The binder covers a patch of a bacterial GFA family protein where a short helix, the edge of a strand and several loops come together. Leucine, phenylalanine and tyrosine side chains give this surface its nonpolar stretches, while serines and charged residues of both signs lie among and around them.

Target sequence: MKTIGSCLCGSIEFSITDMSNNIYQCHCSLCRKQGGSASNTGTVVPLRNFQWTKGKENIKSWVKDSGFRSDFCSLCGSPVPNPLREFDYYWIPVGTLDDGPFNIVASIYTESKATWGVVAPVGTRHKTMPMFEEFIALLRNGDHG

Starting binder, a minibinder of 71 residues: MELPDKPTQEQREDGYFLAAQFIANAGNEAKRRRVMKSVRKVLKKMTPKQQRDFLRWFREAVEEGERRANQ

Co-folded model of the target and the binder:
């Protein structure tokens, strides 16, 4: 099964094989600023399952010393997928994907949420974040570590 | 009297991300060294009180994560 995504202007395109329908929302202050919203909605996929299909050269990156990363289309500004530093996964902004039967299974960094933000009424809630392997398990099969 | 300095919300969030990187790369010395270089860069932006609280938290997070990984 292949899932297709793109930036707003269509200059950047990518495809993902074997992506789960499980997604999460992060309420941390970094995600709120990067996306300009109450949360970032994302998922992660193994590097081998991700492929740029168009316009990779139009990507610009900004990276914090901690490795937090903002990749975006240089033409339209849309966030686009980025590799996670020191992990073997790509982070996927779910809003760039063709729509599908996605399920929010976790909300993370709820202690950092904006006062005007709403935490999804489904899935598990985490004040900060579970261990990365536990987080992956939530996104790929729903088991905890 | 010591000021009750705590890491900012952003500093704590950066710290968690660094701890996750360190934990996930057990056995990869080069990647762990790169993570620790990043930890030192982040620490330079903190007061001494913030540094002490951050390092205690970072150590505890790493120990907890390694305990779980060995299960």
């Amino acid at each position: 099964m292949k899932t297709i995504g793109s930036c707003l202007c269509g200059s950047i395109e990518f495809s993902i094989t074997d992506m789960s329908n499980n997604i999460y929302q992060c309420h941390c202050s970094l995600c709120r600023k990067q996306g300009g919203s109450a949360s970032n909605t994302g998922t992660v996929v193994p590097l081998r399952n991700f492929q740029w299909t168009k316009g990779k050269e139009n990507i610009k990156s900004w990276v914090k010393d901690s490795g937090f990363r903002s990749d975006f289309c240089s033409l339209c500004g849309s966030p686009v997928p980025n590799p996670l530093r020191e992990f073997d996964y790509y982070w996927i902004p779910v809003g760039t994907l063709d729509d599908g039967p996605f399920n929010i299974v976790a909300s993370i960094y709820t202690e950092s949420k904006a006062t005007w933000g709403v935490v999804a009424p489904v899935g598990t809630r985490h004040k900060t974040m579970p261990m990365f392997e536990e987080f992956i398990a939530l996104l790929r099969n729903g088991d905890h570590g | 009297m010591e000021l009750p300095d705590k890491p900012t919300q952003e500093q704590r969030e950066d710290g968690y991300f660094l701890a996750a990187q360190f934990i996930a790369n057990a056995g990869n010395e080069a990647k762990r060294r790169r993570v620790m270089k990043s930890v030192r860069k982040v620490l330079k932006k903190m007061t001494p009180k913030q540094q002490r609280d951050f390092l205690r938290w970072f150590r505890e997070a790493v120990e907890e994560g390694e305990r779980r990984a060995n299960q």

Every structure and outcome here is a computed prediction, with nothing measured in the lab.

The binder's first helix lies across the patch, from the target's S29 and L30, past its S66 and F68, to its F87. The second helix faces the target's acidic D65, E86 and D88, and the third reaches its M131 and E134. All substitutions are in the binder. Each mutant is built on and compared with the baseline, the best design up to that point.

## Mutant 1: Q9D+F17M

Q9D+F17M is predicted to bind better than the starting design. Both sites are in the first helix. Q9 rests against the target's S29 and S112, which the shorter D9 only grazes. F17 lies on the target's S66, G67 and F68, and M17 keeps the contact with F68. A flexible methionine may fit here more easily than a rigid ring, but the pair loses contacts overall and neither substitution can be credited alone. This mutant becomes the baseline.

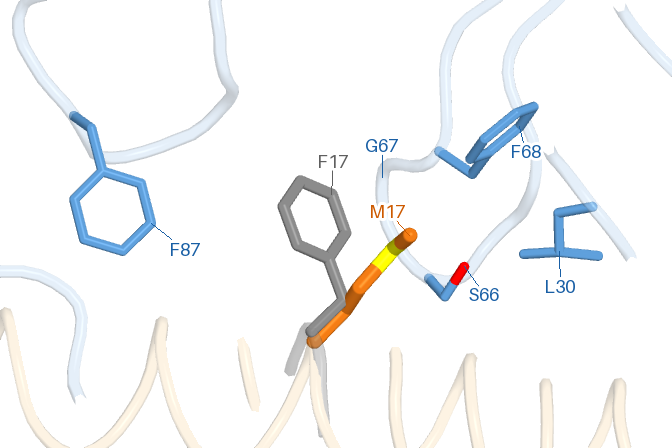
F17M, with the old side chain in gray, the new one in orange and the target's L30, S66, G67, F68 and F87 in blue. Here and below, any dashes link polar atoms that lie close in one sampled model; the text follows the consensus of the predictions, so the two can differ.

## Mutant 2: E10N

E10N scores below the baseline. In the first helix, E10 lies against the target's L30 and K64 and forms a salt bridge with that lysine. The shorter, neutral asparagine keeps L30 and hydrogen bonds to the target's S29, but lets go of K64. The new bond apparently does not make up for the lost charge pair, so E10 stays.

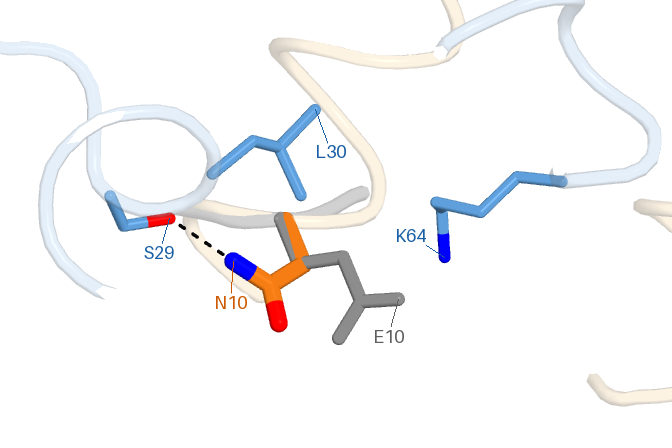
E10N beside the target's S29, L30 and K64.

## Mutant 3: E13F+M17W+K31H

E13F+M17W+K31H scores about level with the baseline. E13, in the first helix, hydrogen bonds to the backbone of the target's S29 and L30 and to its S29 and S112 side chains. F13 gives up those bonds and sits against the target's C28, L30, F68 and Y109. W17 leaves the target's F68 for its G67, L84, F87 and F132, while H31, in the second helix, gains a hydrogen bond to its E86. These new contacts may offset the lost polar network. The baseline is unchanged.

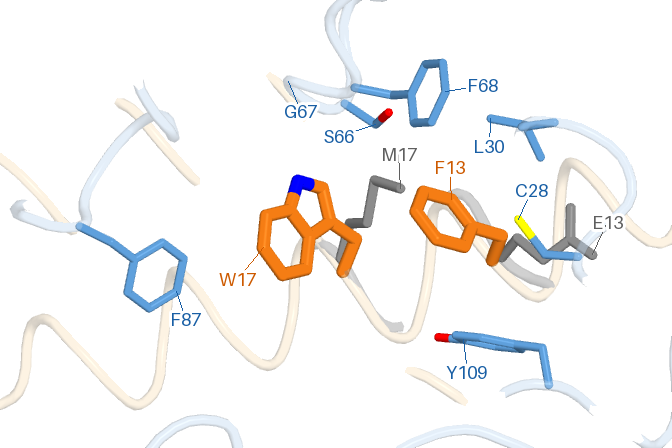
E13F and M17W among the target's C28, L30, F68, F87 and Y109.

## Mutant 4: M17A+R34I

M17A+R34I is expected to reduce affinity sharply. Alanine is too short to reach the target's F68 as M17 does, and the binder's nearby E13 loses its hold on the target's L30. In the second helix, both R34 and I34 merely brush the target's E86. A gap under the first helix is a plausible cause, although isoleucine also removes a positive charge near an acidic loop. Neither is kept.

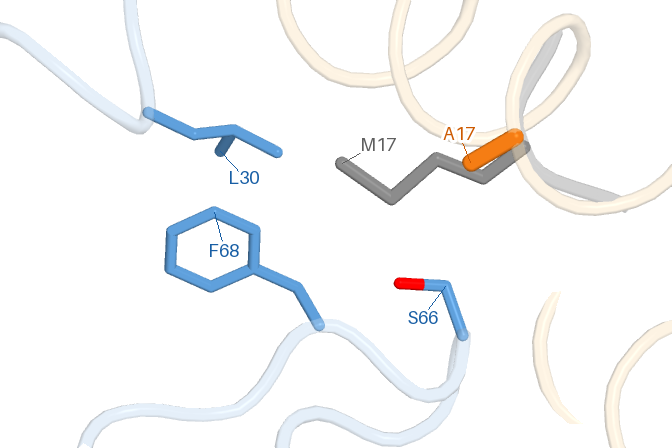
M17A near the target's L30, S66 and F68.

## Mutant 5: Y16R

With Y16R, the binder is predicted to bind worse. Tyrosine and arginine at this first-helix site both lie against the target's Y109 and T128, and the binder's N25 loses a hydrogen bond to the target's E86. The local contacts explain little, though an aromatic ring may suit Y109 better than a flexible, charged chain does. Y16 remains.

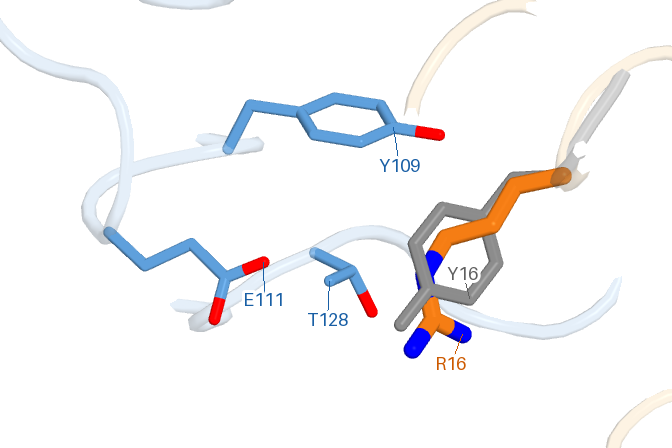
Y16R with the target's Y109, E111 and T128.

## Mutant 6: D14V+N25F+K41R

D14V+N25F+K41R scores far below the baseline. The mutant cannot be placed reliably on the target, so only the old contacts are known. D14, in the first helix, pairs with the target's K64 and hydrogen bonds to its S66. N25, in the following loop, bonds to the target's E86, and K41, in the second helix, leans on its D65. Valine and phenylalanine side chains cannot make those polar bonds, which may matter more than the conservative K41R. All three are dropped.

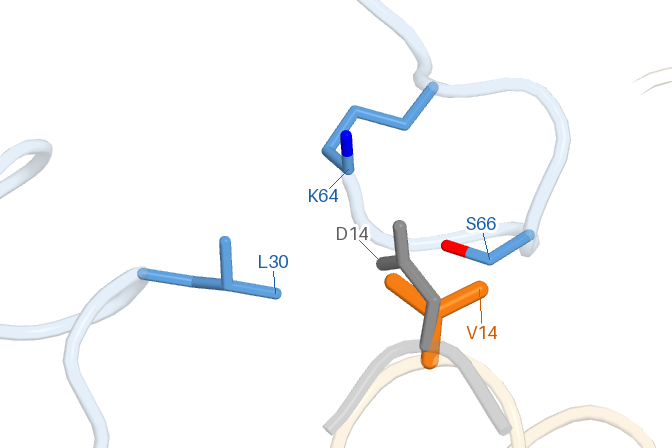
D14V, laid onto the earlier design's pose, near the target's L30, K64 and S66.

## Mutant 7: D9H+E10Q+A20W

For D9H+E10Q+A20W, the prediction is worse binding. All three sites are in the first helix. H9 is as marginal to the interface as D9. A20 hardly reaches the target's F87, whereas W20 extends to its M129 and M131. Q10 keeps the target's L30 but loses the salt bridge to its K64. That loss echoes E10N and suggests that the charge matters, since glutamine matches glutamate in length. The baseline stands.

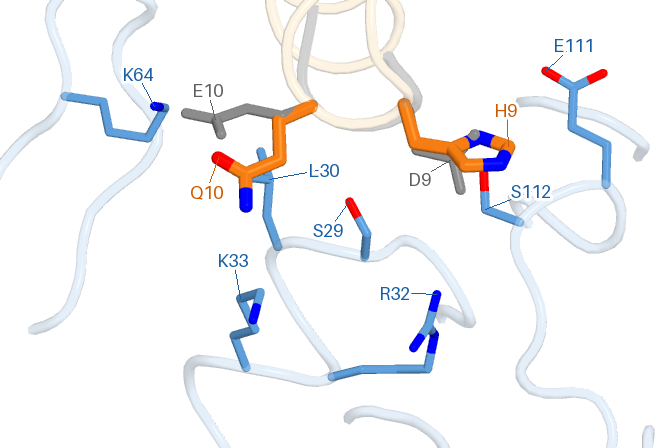
E10Q and D9H near the target's S29, L30, K64, E111 and S112.

## Mutant 8: K31R

K31R is expected to enhance affinity. In the baseline, this second-helix lysine only skims the target's E86. Arginine lies against E86, hydrogen bonds to its backbone and forms salt bridges with both E86 and the target's D88. Its broad guanidinium group can engage several oxygens at once, which probably explains the gain. The binder's N25 also moves its hydrogen bond from the E86 side chain to the backbone. R31 joins D9 and M17 in the baseline.

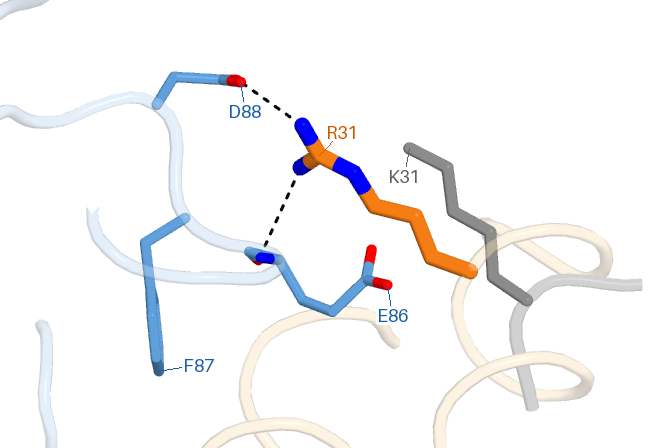
K31R beside the target's E86, F87 and D88.

## Mutant 9: M17Q+R34G

M17Q+R34G is predicted to bind much worse. No dependable binding position emerges for it. In the current baseline, M17 covers the target's S66, G67 and F68, and R34 forms a salt bridge with its E86. Glutamine would bring a polar amide to that phenylalanine, while glycine removes the bridge and tends to loosen helices. Either could be responsible, and neither is retained.

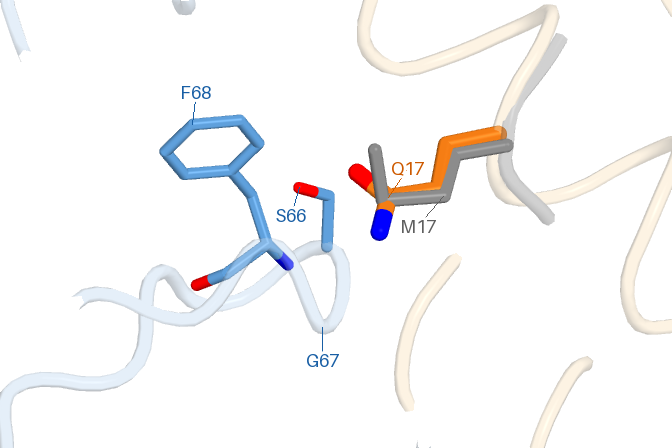
M17Q against the target's S66, G67 and F68.

## Mutant 10: G65A

G65A leaves predicted affinity essentially unchanged. Glycine and alanine at this third-helix site both make only glancing contact with the target's M131, and the binder's M17 slips off the target's S66. Alanine generally favors helices, but the extra methyl adds no firm contact here. The baseline keeps G65.

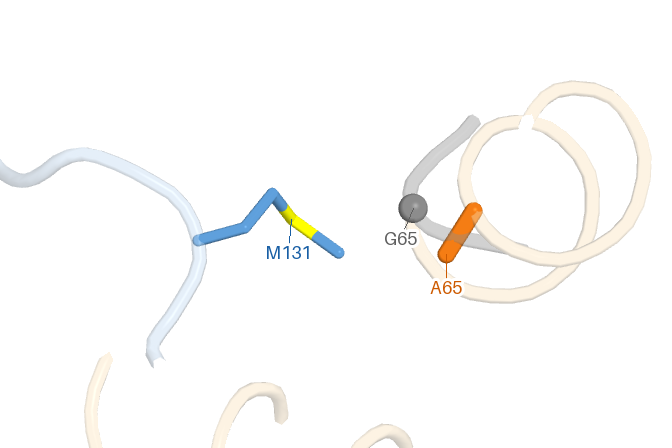
G65A near the target's M131.

## Mutant 11: A19L

A19L scores about the same as the baseline. Although position 19 belongs to the first helix, neither side chain has a lasting contact with the target, so the added bulk has no partner there. The salt bridge from the binder's R68 to the target's E134 disappears at no evident cost. A19 is retained.

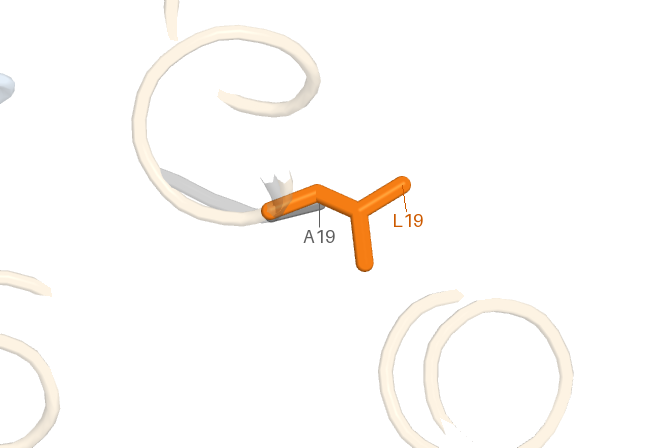
A19L, with no target residue close enough to be drawn.

## Mutant 12: M17F+R31H

A large drop in affinity is expected from M17F+R31H. The restored phenylalanine touches the target's S66, G67 and F68, just as methionine does. H31 still hydrogen bonds to the target's E86, but loses arginine's backbone bond and its salt bridges to E86 and D88. The binder's R68 also parts from the target's E134. A shorter, mostly neutral histidine seems a poor replacement beside this acidic loop, though F17 may contribute too. M17 and R31 stay.

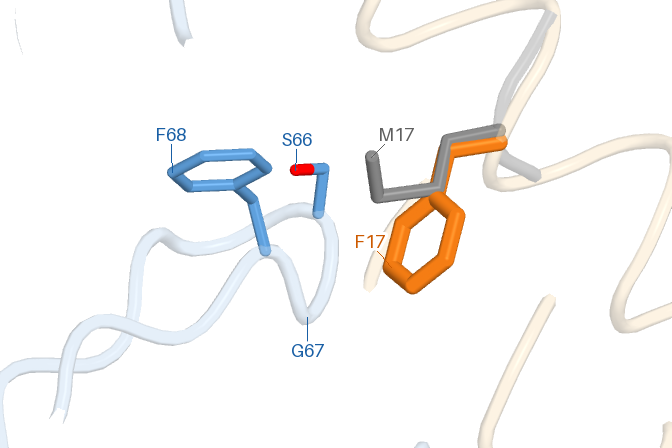
M17F over the target's S66, G67 and F68.

## Mutant 13: E13H+Q21E+L55R

E13H+Q21E+L55R falls far below the baseline. H13 contacts the target's C28, L30, F68 and Y109 without any of glutamate's hydrogen bonds, and the binder's M17 loses its contacts with the target's S66, G67 and F68. Further along the first helix, E21 turns a hydrogen bond with the target's R85 into a salt bridge, but cannot donate glutamine's bond to the target's S66 backbone. Position 55, in the third helix, stays clear of the target, though arginine there could disturb the fold.

F13 loses the same bonds in mutant 3 without an overall penalty, so the accompanying changes probably matter. None of the three is carried forward.

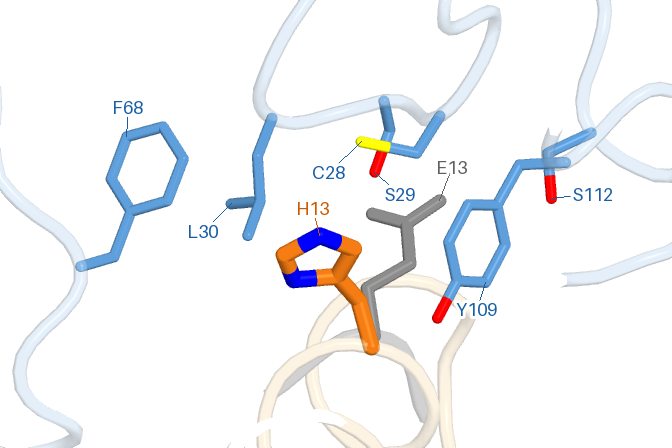
E13H among the target's C28, S29, L30, F68, Y109 and S112.

## Mutant 14: E13K+Y16L+R31K

The triple substitution E13K+Y16L+R31K is predicted to bind far worse. Its placement on the target is too uncertain to read new contacts. K13 puts a positive charge where glutamate accepts hydrogen bonds from the target's S29 and L30. L16 removes the ring lying on the target's Y109, and K31 undoes the favorable arginine substitution. These costs may add up, and the baseline holds.

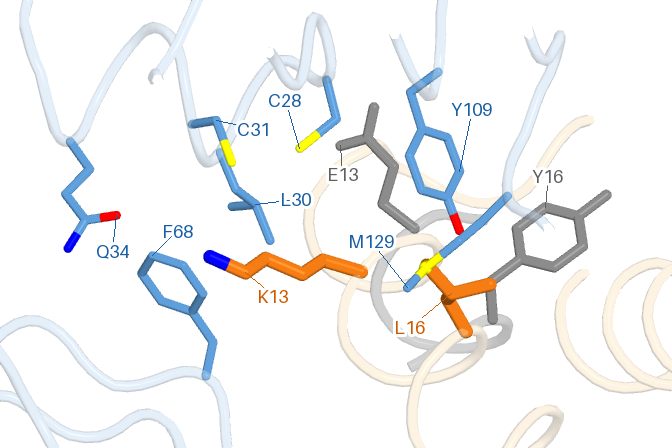
E13K and Y16L near the target's C28, L30, F68 and Y109.

## Mutant 15: R34H+S38R

R34H+S38R is expected to reduce affinity. In the second helix, H34 loses arginine's salt bridge to the target's E86, and R38 takes it over while resting on the target's D65 and G67. However, S38's hydrogen bonds to the target's D65 backbone and R85 are gone, as is the bond from the binder's Q21 to R85. Moving the charge seems to cost a network that the small serine supports. Both are set aside.

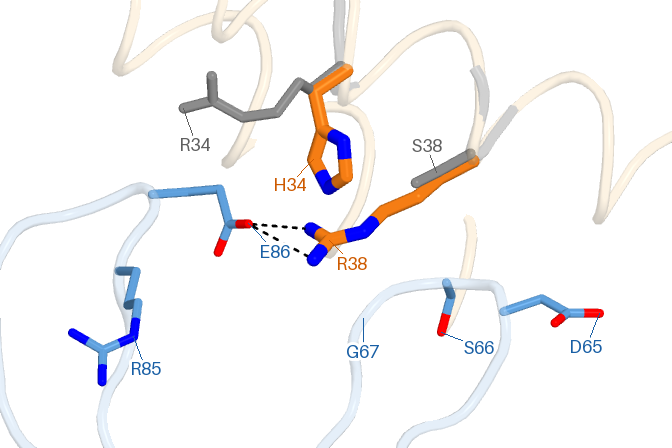
S38R and R34H beside the target's D65, S66, G67, R85 and E86.

## Mutant 16: K37E

K37E is predicted to bind about as well as the baseline. Neither residue at this second-helix site contacts the target consistently. Even a charge reversal appears to be tolerated here, close to binder residues that do meet the target's acidic groups. K37 stays.

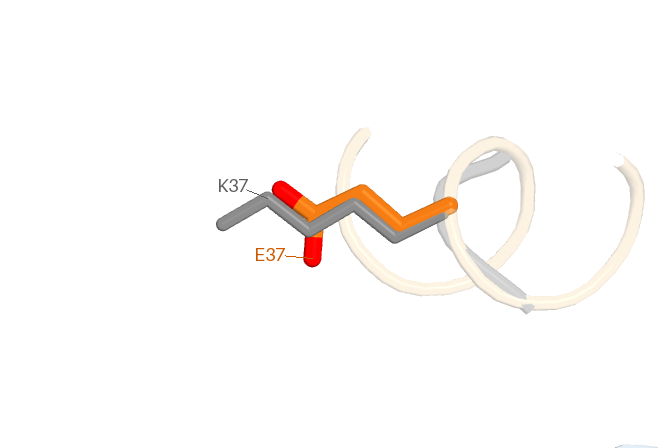
K37E, with no target residue near enough to be shown.

## Mutant 17: P7F+F22Y+A26P

P7F+F22Y+A26P scores above the baseline. Positions 7 and 26 are in loops and position 22 is in the first helix, and none holds a contact with the target before or after. Elsewhere, the binder's E2 approaches the target's like-charged E111, and its M17 leaves the target's S66. The contacts do not explain the gain. A change in loop shape or stiffness is possible, but no substitution is tested alone. All three enter the baseline.

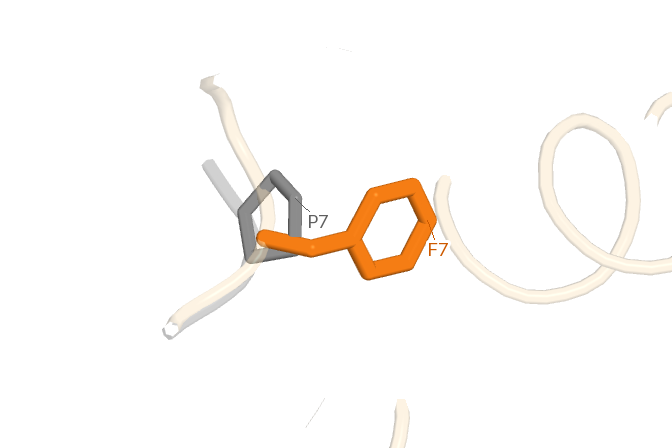
P7F, with no target residue within drawing range.

## What this target wants from a binder

Mutant 17 is the best design overall and is predicted to bind far better than the start. It carries P7F+Q9D+F17M+F22Y+A26P+K31R.

Final sequence: MELPDKFTDEQREDGYMLAAQYIANPGNEARRRRVMKSVRKVLKKMTPKQQRDFLRWFREAVEEGERRANQ

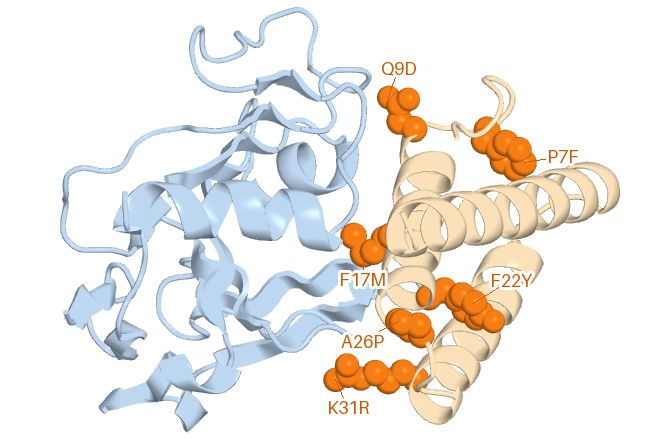
The final complex, with the target in pale blue, the binder in pale orange and the side chains that differ from the start as orange spheres.

The first helix carries most of the modelled interface. The predictions favor an acidic binder residue at position 10 for the target's K64, and tyrosine over arginine at 16 against the target's Y109. At 17 they favor a sizable nonpolar side chain near the target's F68, with methionine in the best design. The binder's E13, D14 and Q21 supply hydrogen bonds to the target's S29, S66 and R85. Evidence for these four positions comes only from combined substitutions, and F13 with W17 may offer an alternative fit.

On the second helix, the clearest predicted preference is arginine at 31, spanning the target's E86 and D88. The binder's R34 adds another bridge to E86, and its small, polar S38 bonds to the target's D65 backbone and R85.

The predictions argue against neutralizing E10, shrinking position 17 or making it polar, and removing the arginines that face the target's acidic loop. Extra bulk at binder positions 19 and 65 and a reversed charge at 37 bring no predicted benefit, although the gain from P7F+F22Y+A26P suggests that residues outside the interface can still matter.